Substitutions in an antibody against a BolA-like protein

The target is a BolA-like protein from Filarioidea: MNVTLQKKLEMALKPTHLSVEDFSDGCGLKFRLVIVSDSFDNKTTLASHRLVYDVLKEEMQAIHALEIKTYTPEKWNAIDESEKTKTVY

The starting antibody Fv, numbered sequentially along each chain, is: VH: EVQLLESGGGLVQPGGSLRLSCAASGFTISNLYSNWVRQAPGKGLEWVSSIFRGTGSTYYADSVKGRFTISRDNSKNTLYLQMNSLRAEDTAVYYCAGYIPNKRMDVWGQGTTVTVSS VL: DIQMTQSPSSLSASVGDRVTITCRSSQRILIFLNWYQQKPGKAPKLLIFVASRLQSGVPSRFRGSGSETDFTLTISGLQPEDSATYYCQQDYIVPLTFGGGTKVEIK

The predicted pose of the binder on its target:
Amino acid sequence: MNVTLQKKLEMALKPTHLSVEDFSDGCGLKFRLVIVSDSFDNKTTLASHRLVYDVLKEEMQAIHALEIKTYTPEKWNAIDESEKTKTVY
Amino acid sequence: EVQLLESGGGLVQPGGSLRLSCAASGFTISNLYSNWVRQAPGKGLEWVSSIFRGTGSTYYADSVKGRFTISRDNSKNTLYLQMNSLRAEDTAVYYCAGYIPNKRMDVWGQGTTVTVSS
Amino acid sequence: DIQMTQSPSSLSASVGDRVTITCRSSQRILIFLNWYQQKPGKAPKLLIFVASRLQSGVPSRFRGSGSETDFTLTISGLQPEDSATYYCQQDYIVPLTFGGGTKVEIK
């Protein structure tokens, strides 16, 4: 599943940075995503997250929980390095 | 000064092989979402193959799958397309192209011509 | 595979005209559609990405719109240098696919 998510997100969003963390447990598949992409330019957080869900709609049928952080490259470059480290697992 | 430059095209007989090279300058090839795109004489554009910057995953059009191999050599800053078992229908101008996300740049080479003829 | 149907295949227009080119995908591609311009003997040049975003250095007379399956490229105030073939291309799902092209000629 992890490699499948990476491939689909790379194909559609062409990210400058992509982190996929698997934190699955006995309840099912769980992932945390950090995605930096120009595809999020001029989008609200809700619209950006919706775009990610639409890209992954087939995989969402099997995923129990998905936590998403989306950034434009400008916003990503503007955040503190300690925040980047915490965001990238 | 960002450039892609293709080389290695030429005339080859059916069943033959060629290796195309695409040299990058002004940026690091590992940062490119890289593609080979071809255009047969008088025809439209056709995607051939991709290699992605993140996972390094490779993808191929059905028409070339099993015959062509995309790769990159980061030490030479160069993308390659190994073309085996060439057919007349592979005759085209081959473009190296891609997207450099951290520069927000689309970049295309000038193309190299491959002619497959008896 | 996602088929991209471009219309018209060719058109002829005068300088200053408004020109509209359509592109339809056989499946949903969300916003993941690019528009390219290609002049004879040259490599394609990206005009529009993610359906509606203008590439840096591209004149504002070019506009992209649409989502899902129906997309449009509009040139408002056609210029002589806009004589070219235009391609739409989806980059949502492999295999990546191009439209058949629209040749724009100046009268």

All the structures and binding outcomes here are computed predictions, not measurements.

The first trial is heavy-chain R53A, and for the binder in complex with the target it is predicted to be an affinity-neutral change. This CDR-H2 arginine hydrogen-bonds to the backbone of target P15 and T16, while alanine makes no lasting contact. Those bonds seem dispensable, so we keep the starting design as the parent sequence.

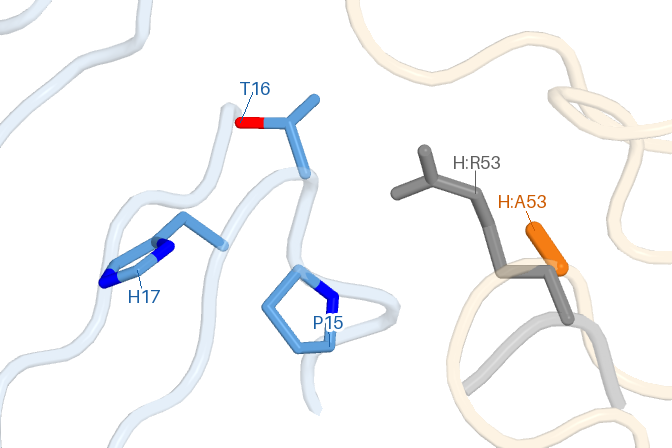
Heavy-chain R53A beside target P15, T16 and H17, with the old side chain gray, the new one orange and target residues blue, as in every close-up. Here and below, any dashes link polar atoms that lie close in one sampled model; only those that persist from model to model count as bonds in the text.

Relative to the parent sequence, light-chain L96F makes the predicted interaction much stronger. In CDR-L3, leucine only grazes target M11, whereas phenylalanine rests against it. A broad ring suits methionine's flexible, nonpolar side chain and probably fills space that leucine leaves empty. Light-chain L30 and V50 also pick up contacts with target L51 and S39, respectively. We carry L96F forward.

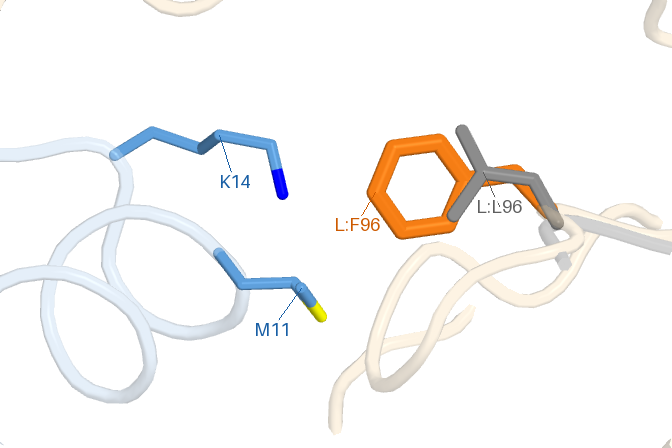
Light-chain L96F with target M11 and K14.

With light-chain D91F, the modelled grip on the target is far looser than before. This CDR-L3 aspartate hydrogen-bonds through its backbone to target K14, and in the starting design it forms a salt bridge with that lysine. The variant has no reliable pose to inspect, but a bulky, uncharged ring is plausibly a poor neighbor for a positive charge. We keep D91.

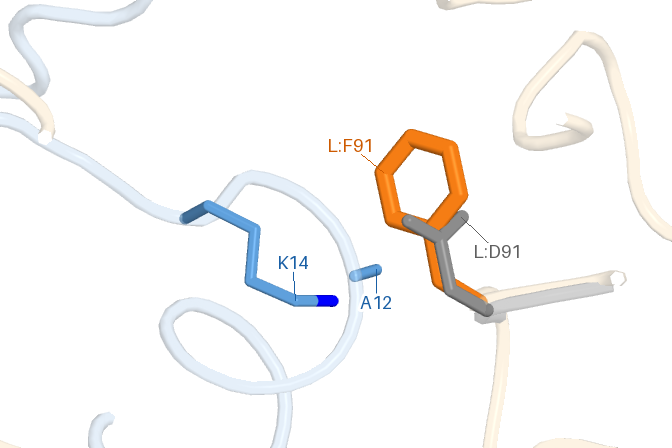
Light-chain D91F, laid onto the earlier design's pose, with target A12 and K14.

If we introduce heavy-chain G54L, the predicted verdict for binding is improvement. Glycine offers only a backbone hydrogen bond to target E10. Leucine keeps that bond and lies against target E10, P15 and H17, where a helix gives way to a loop and a strand. Heavy-chain Y33 also gains a hydrogen bond to E10. The newly covered surface likely outweighs the contacts lost by heavy-chain Y99 and light-chain V50. G54L joins the parent sequence.

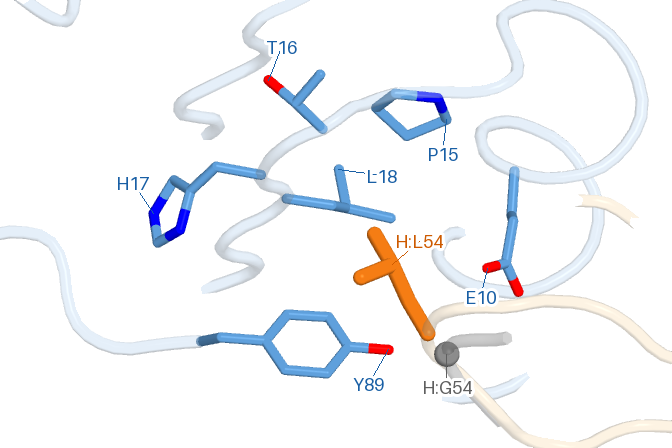
Heavy-chain G54L with target E10, P15, T16, H17 and L18.

Now take heavy-chain T58I/N102E/D106G with light-chain I29V, a combination predicted to enhance affinity. In CDR-H3, glutamate at 102 reaches onto target T16, which asparagine only brushes. The other substituted positions make no steady target contact before or after. Heavy-chain Y99 settles against target D38, while heavy-chain R104 loses its salt bridge there and heavy-chain R53 loses its bonds to the backbone of target P15 and T16. We cannot credit any one substitution, and all four go forward.

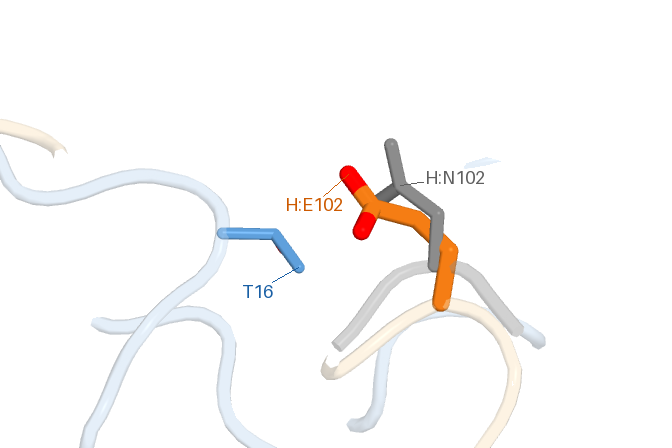
Heavy-chain N102E with target T16.

Light-chain R53A leaves the predicted interaction about as strong as the parent's. The CDR-L2 arginine lies against target D41 and forms a salt bridge with it, and alanine does neither. Meanwhile, heavy-chain R104 trades target E74 for D38 as a charge partner. Water competes well for exposed charges, which may explain why the lost bridge matters so little. The parent sequence stands.

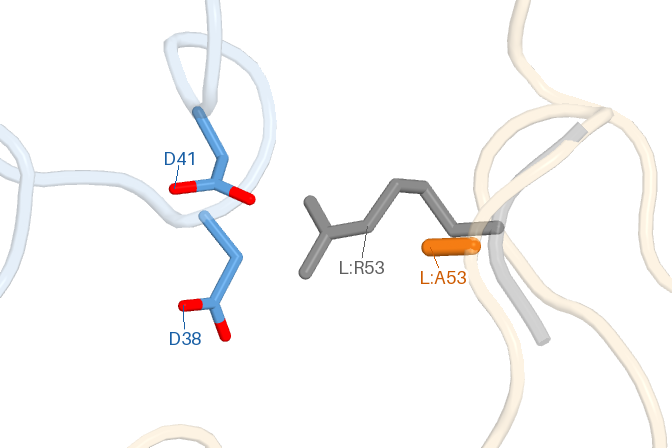
Light-chain R53A with target D38 and D41.

The heavy-chain L54F variant's computed grip is no tighter or looser than before. Phenylalanine, like leucine in the current parent, covers target E10, P15, T16 and H17 and retains the backbone bond to E10. Apparently either hydrophobic side chain serves this patch, and the ring adds little. Leucine stays.

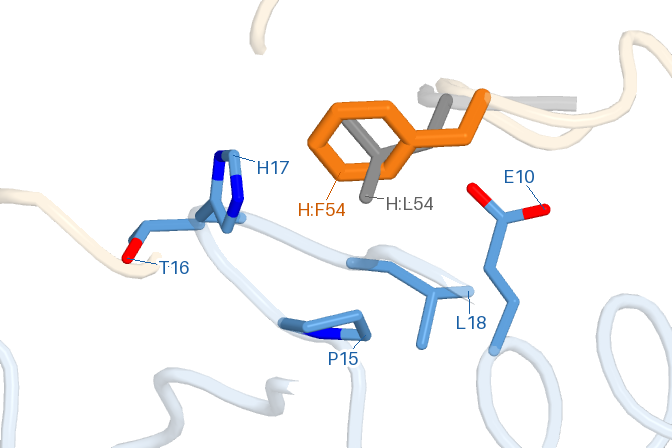
Heavy-chain L54F with target E10, P15, T16, H17 and L18.

For heavy-chain E102F, the predicted verdict is essentially no change. Phenylalanine sits against target T16 as glutamate does, which suggests the contact needs no negative charge. Around it, heavy-chain R53 recovers its bonds to the target backbone, while heavy-chain L54 slips off T16. We stay with E102.

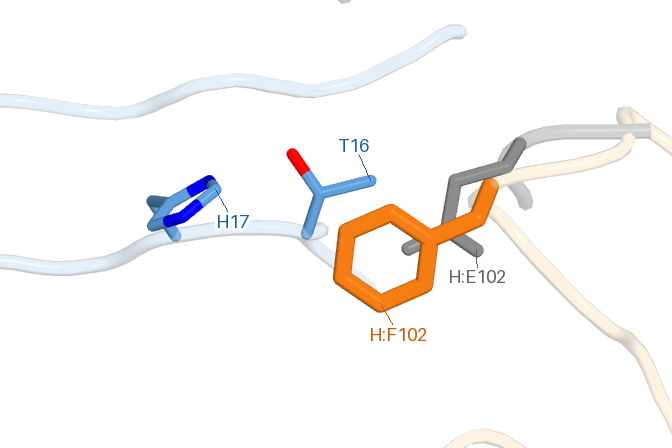
Heavy-chain E102F with target T16 and H17.

Heavy-chain Y33V with light-chain R28P/L30V/D91Y is predicted to reduce affinity sharply. In CDR-H1, Y33 lies across target E10, K14 and P15, hydrogen-bonding to E10 and the P15 backbone; valine retains only the K14 contact. On the light chain, proline loses R28's salt bridge to target D54, and V30 still touches D54 but misses target V55. Y91 leans on target A12, giving up the aspartate's salt bridge and backbone bond to K14. The damage fits what we see with D91F, but we cannot apportion it here. None of these substitutions is kept.

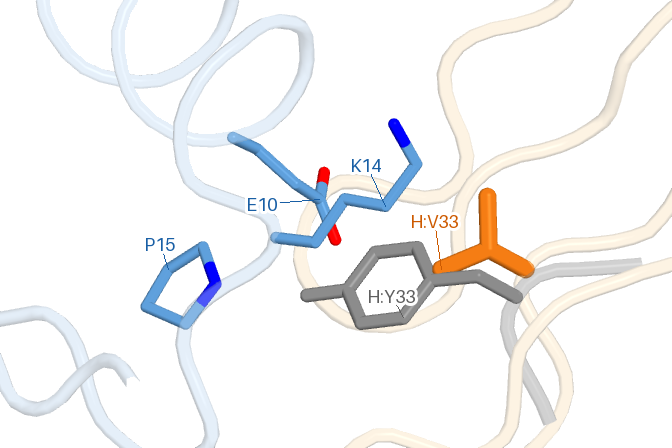
Heavy-chain Y33V with target E10, K14 and P15.

Compared with the parent sequence, light-chain I31V/F32L/D91Q/I93R makes the modelled interaction much weaker. In CDR-L1, F32 spans a hydrophobic patch formed by target A12, L13, L51 and V55, where leucine reaches only A12. V31 draws back from L51. Q91 can hydrogen-bond to target K14 but has no charge for a salt bridge. And where I93 skims target M11, arginine brings positive charge near target K8. Lost packing and poorer charge pairing could both contribute, and we discard the set.

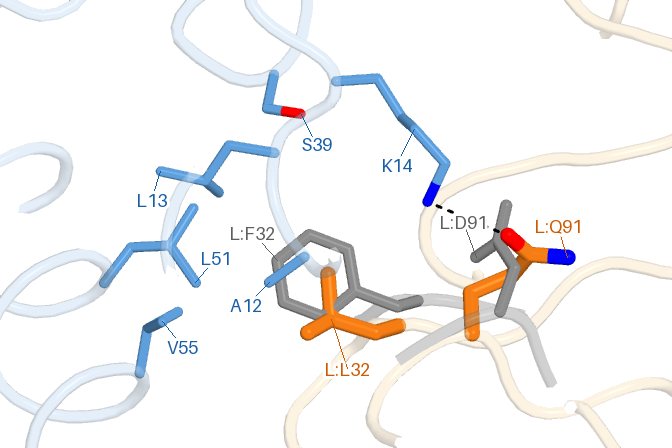
Light-chain F32L/D91Q with target A12, L13, K14, S39, L51 and V55.

With heavy-chain E102L, the predicted grip is about as tight as before. Leucine also meets target T16, and the neighboring contacts rearrange much as they do with phenylalanine. An acid, an aromatic and an aliphatic side chain now perform alike here, so this position seems permissive. The parent sequence is unchanged.

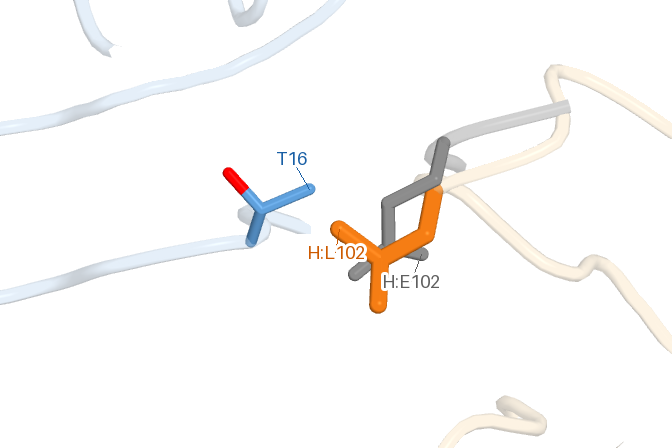
Heavy-chain E102L with target T16.

If we introduce heavy-chain F52I/R104S with light-chain L30V/D91R, the computed verdict is severe impairment. In the parent, F52 rests on target E10 and M11, R104 forms salt bridges with target D41 and E74, and L30 lies along target D54 and V55. Arginine at 91 replaces the acidic partner of target K14 with a like charge. Repulsion is a reasonable suspect, but the variant cannot be placed confidently and its substitutions cannot be separated. We leave them behind.

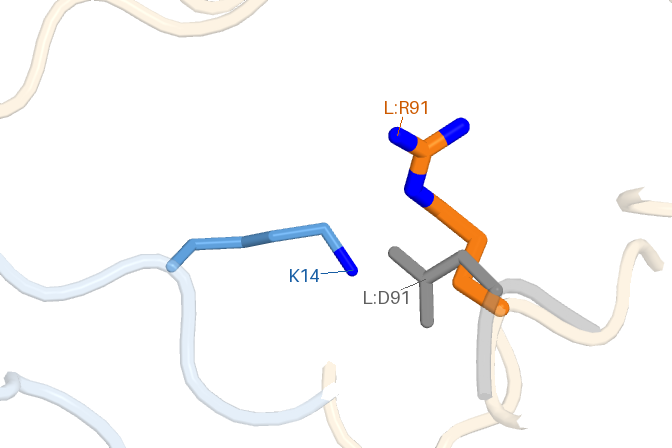
Light-chain D91R, laid onto the earlier design's pose, with target K14.

Heavy-chain R53K is, by prediction, an affinity-neutral change. In this parent, arginine touches target T16 and hydrogen-bonds through its own backbone to target E10. Lysine stays positive but only skims E10, P15 and T16. Together with the alanine result, this suggests that little depends on this side chain. Arginine remains.

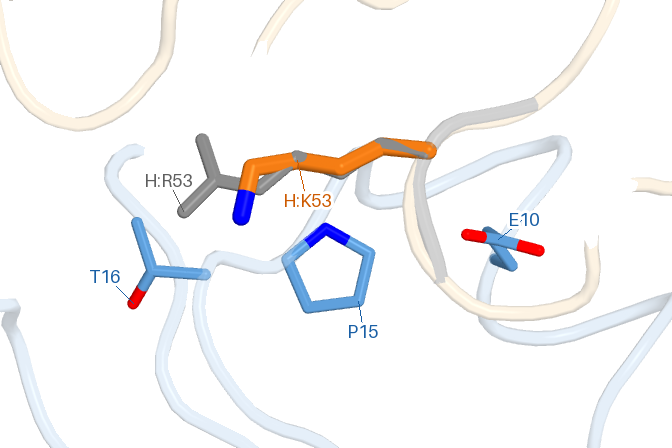
Heavy-chain R53K with target E10, P15 and T16.

Relative to the parent sequence, heavy-chain Y33T/Y59V/Y99R with light-chain Y92V makes the predicted interaction far weaker. T33 loses tyrosine's hydrogen bonds and scarcely reaches target E10, and V59 retreats from target M11. Y99 lies against target D38 and hydrogen-bonds to it, whereas arginine merely grazes target K14. Only V92 preserves its predecessor's contact, with target A12. Tyrosine offers a broad surface and a hydroxyl together, and losing several probably adds up, though no single loss is isolated. We keep the tyrosines.

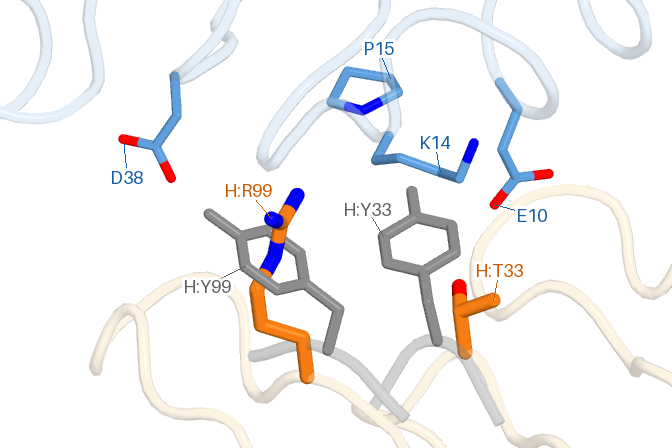
Heavy-chain Y33T/Y99R with target E10, K14, P15 and D38.

The light-chain I31L variant's modelled grip is much the same as before. Isoleucine sits against target L51, while leucine, branched differently, loses that contact and just brushes target K43. So position 31 appears to contribute little to holding L51, perhaps because light-chain F32 also covers it. We retain isoleucine.

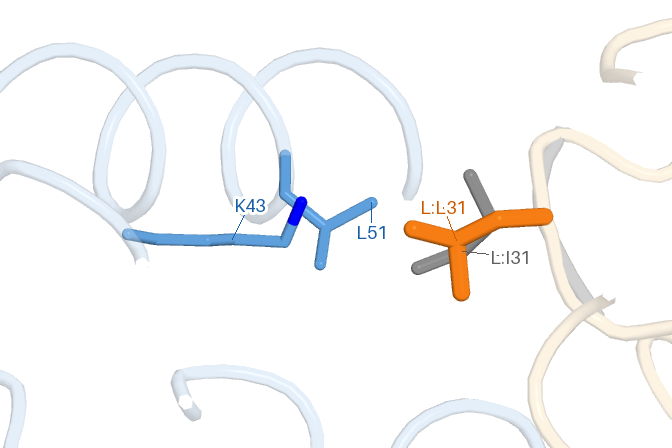
Light-chain I31L with target K43 and L51.

For light-chain F96W, the expected verdict on binding is no real change. Tryptophan meets target M11 as phenylalanine does, and light-chain D91 gains packing against target K14. Both aromatics engage the methionine that leucine hardly reaches, but the larger ring system brings no evident advantage. Phenylalanine stays.

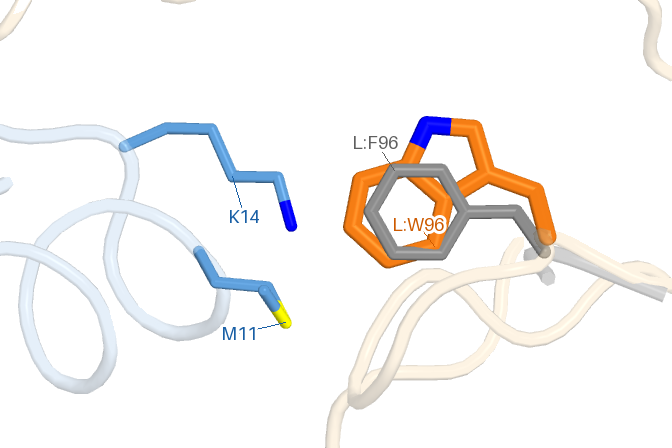
Light-chain F96W with target M11 and K14.

Heavy-chain Y33K is predicted to be a strongly affinity-reducing change. Lysine maintains none of tyrosine's contacts with target E10, K14 and P15, and the pose shifts, with heavy-chain R53, L54 and Y99 also losing contacts. You might expect lysine to pair with E10, but it lacks the flat ring and would bring positive charge near K14. This single substitution suggests that Y33 anchors the interface, and we keep the tyrosine.

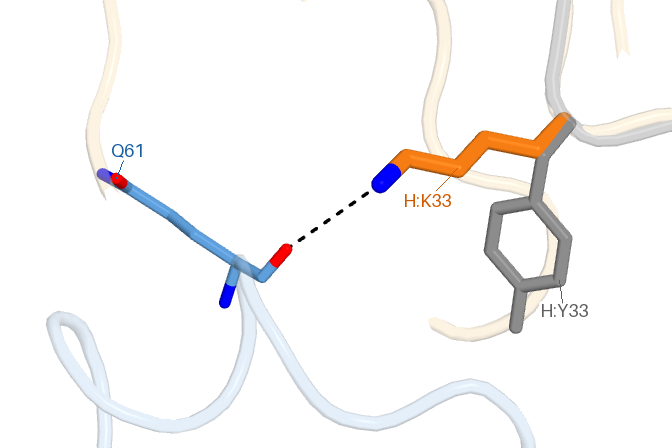
Heavy-chain Y33K, with the old binder laid onto the new pose and target Q61 drawn.

Light-chain R28P makes the predicted interaction neither stronger nor weaker. Arginine forms a salt bridge with target D54 but also sits near positively charged target K57. Proline engages neither, so the lost attraction and repulsion may roughly cancel. This makes R28P an unlikely sole cause of the decline in the combination that includes it. The parent sequence stands.

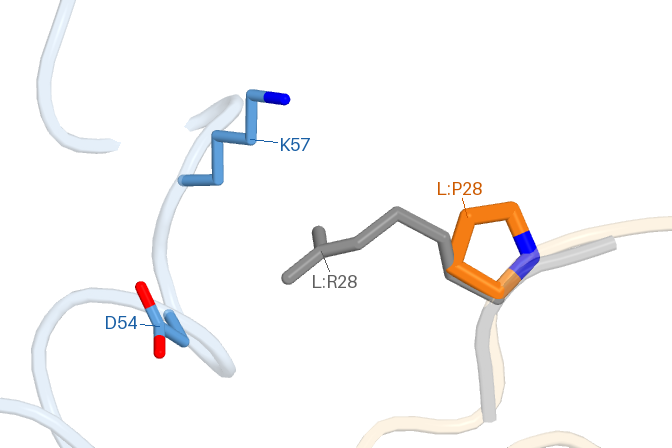
Light-chain R28P with target D54 and K57.

The best design, then, carries heavy-chain G54L/T58I/N102E/D106G and light-chain I29V/L96F, and is predicted to bind far better than the starting antibody. Its sequence is: VH: EVQLLESGGGLVQPGGSLRLSCAASGFTISNLYSNWVRQAPGKGLEWVSSIFRLTGSIYYADSVKGRFTISRDNSKNTLYLQMNSLRAEDTAVYYCAGYIPEKRMGVWGQGTTVTVSS VL: DIQMTQSPSSLSASVGDRVTITCRSSQRVLIFLNWYQQKPGKAPKLLIFVASRLQSGVPSRFRGSGSETDFTLTISGLQPEDSATYYCQQDYIVPFTFGGGTKVEIK

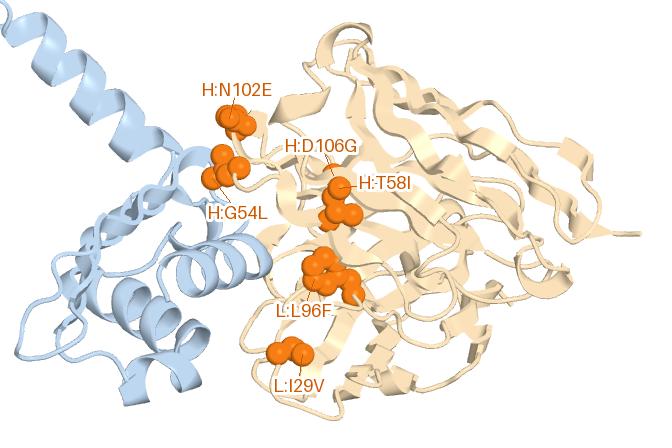
The whole final complex, with the target pale blue, the binder pale orange and side chains that differ from the start as orange spheres.

So what does this target want? The predictions favor close coverage of the target stretch from E10 to H17. That means tyrosine at heavy-chain 33 across E10, K14 and P15, aspartate at light-chain 91 facing K14, an aromatic at light-chain 96 against M11, and leucine or phenylalanine at heavy-chain 54. The models also support keeping light-chain F32 on the hydrophobic patch around target L51, along with heavy-chain F52, Y59, Y99 and R104, although these are only tested in combinations.

There is more latitude at heavy-chain 53 and 102 and light-chain 28, 31 and 53, and larger rings at heavy-chain 54 or light-chain 96 bring no further predicted gain. Above all, the predictions favor avoiding the loss of heavy-chain Y33 or light-chain D91, and caution against putting positive charge in their place beside target K14.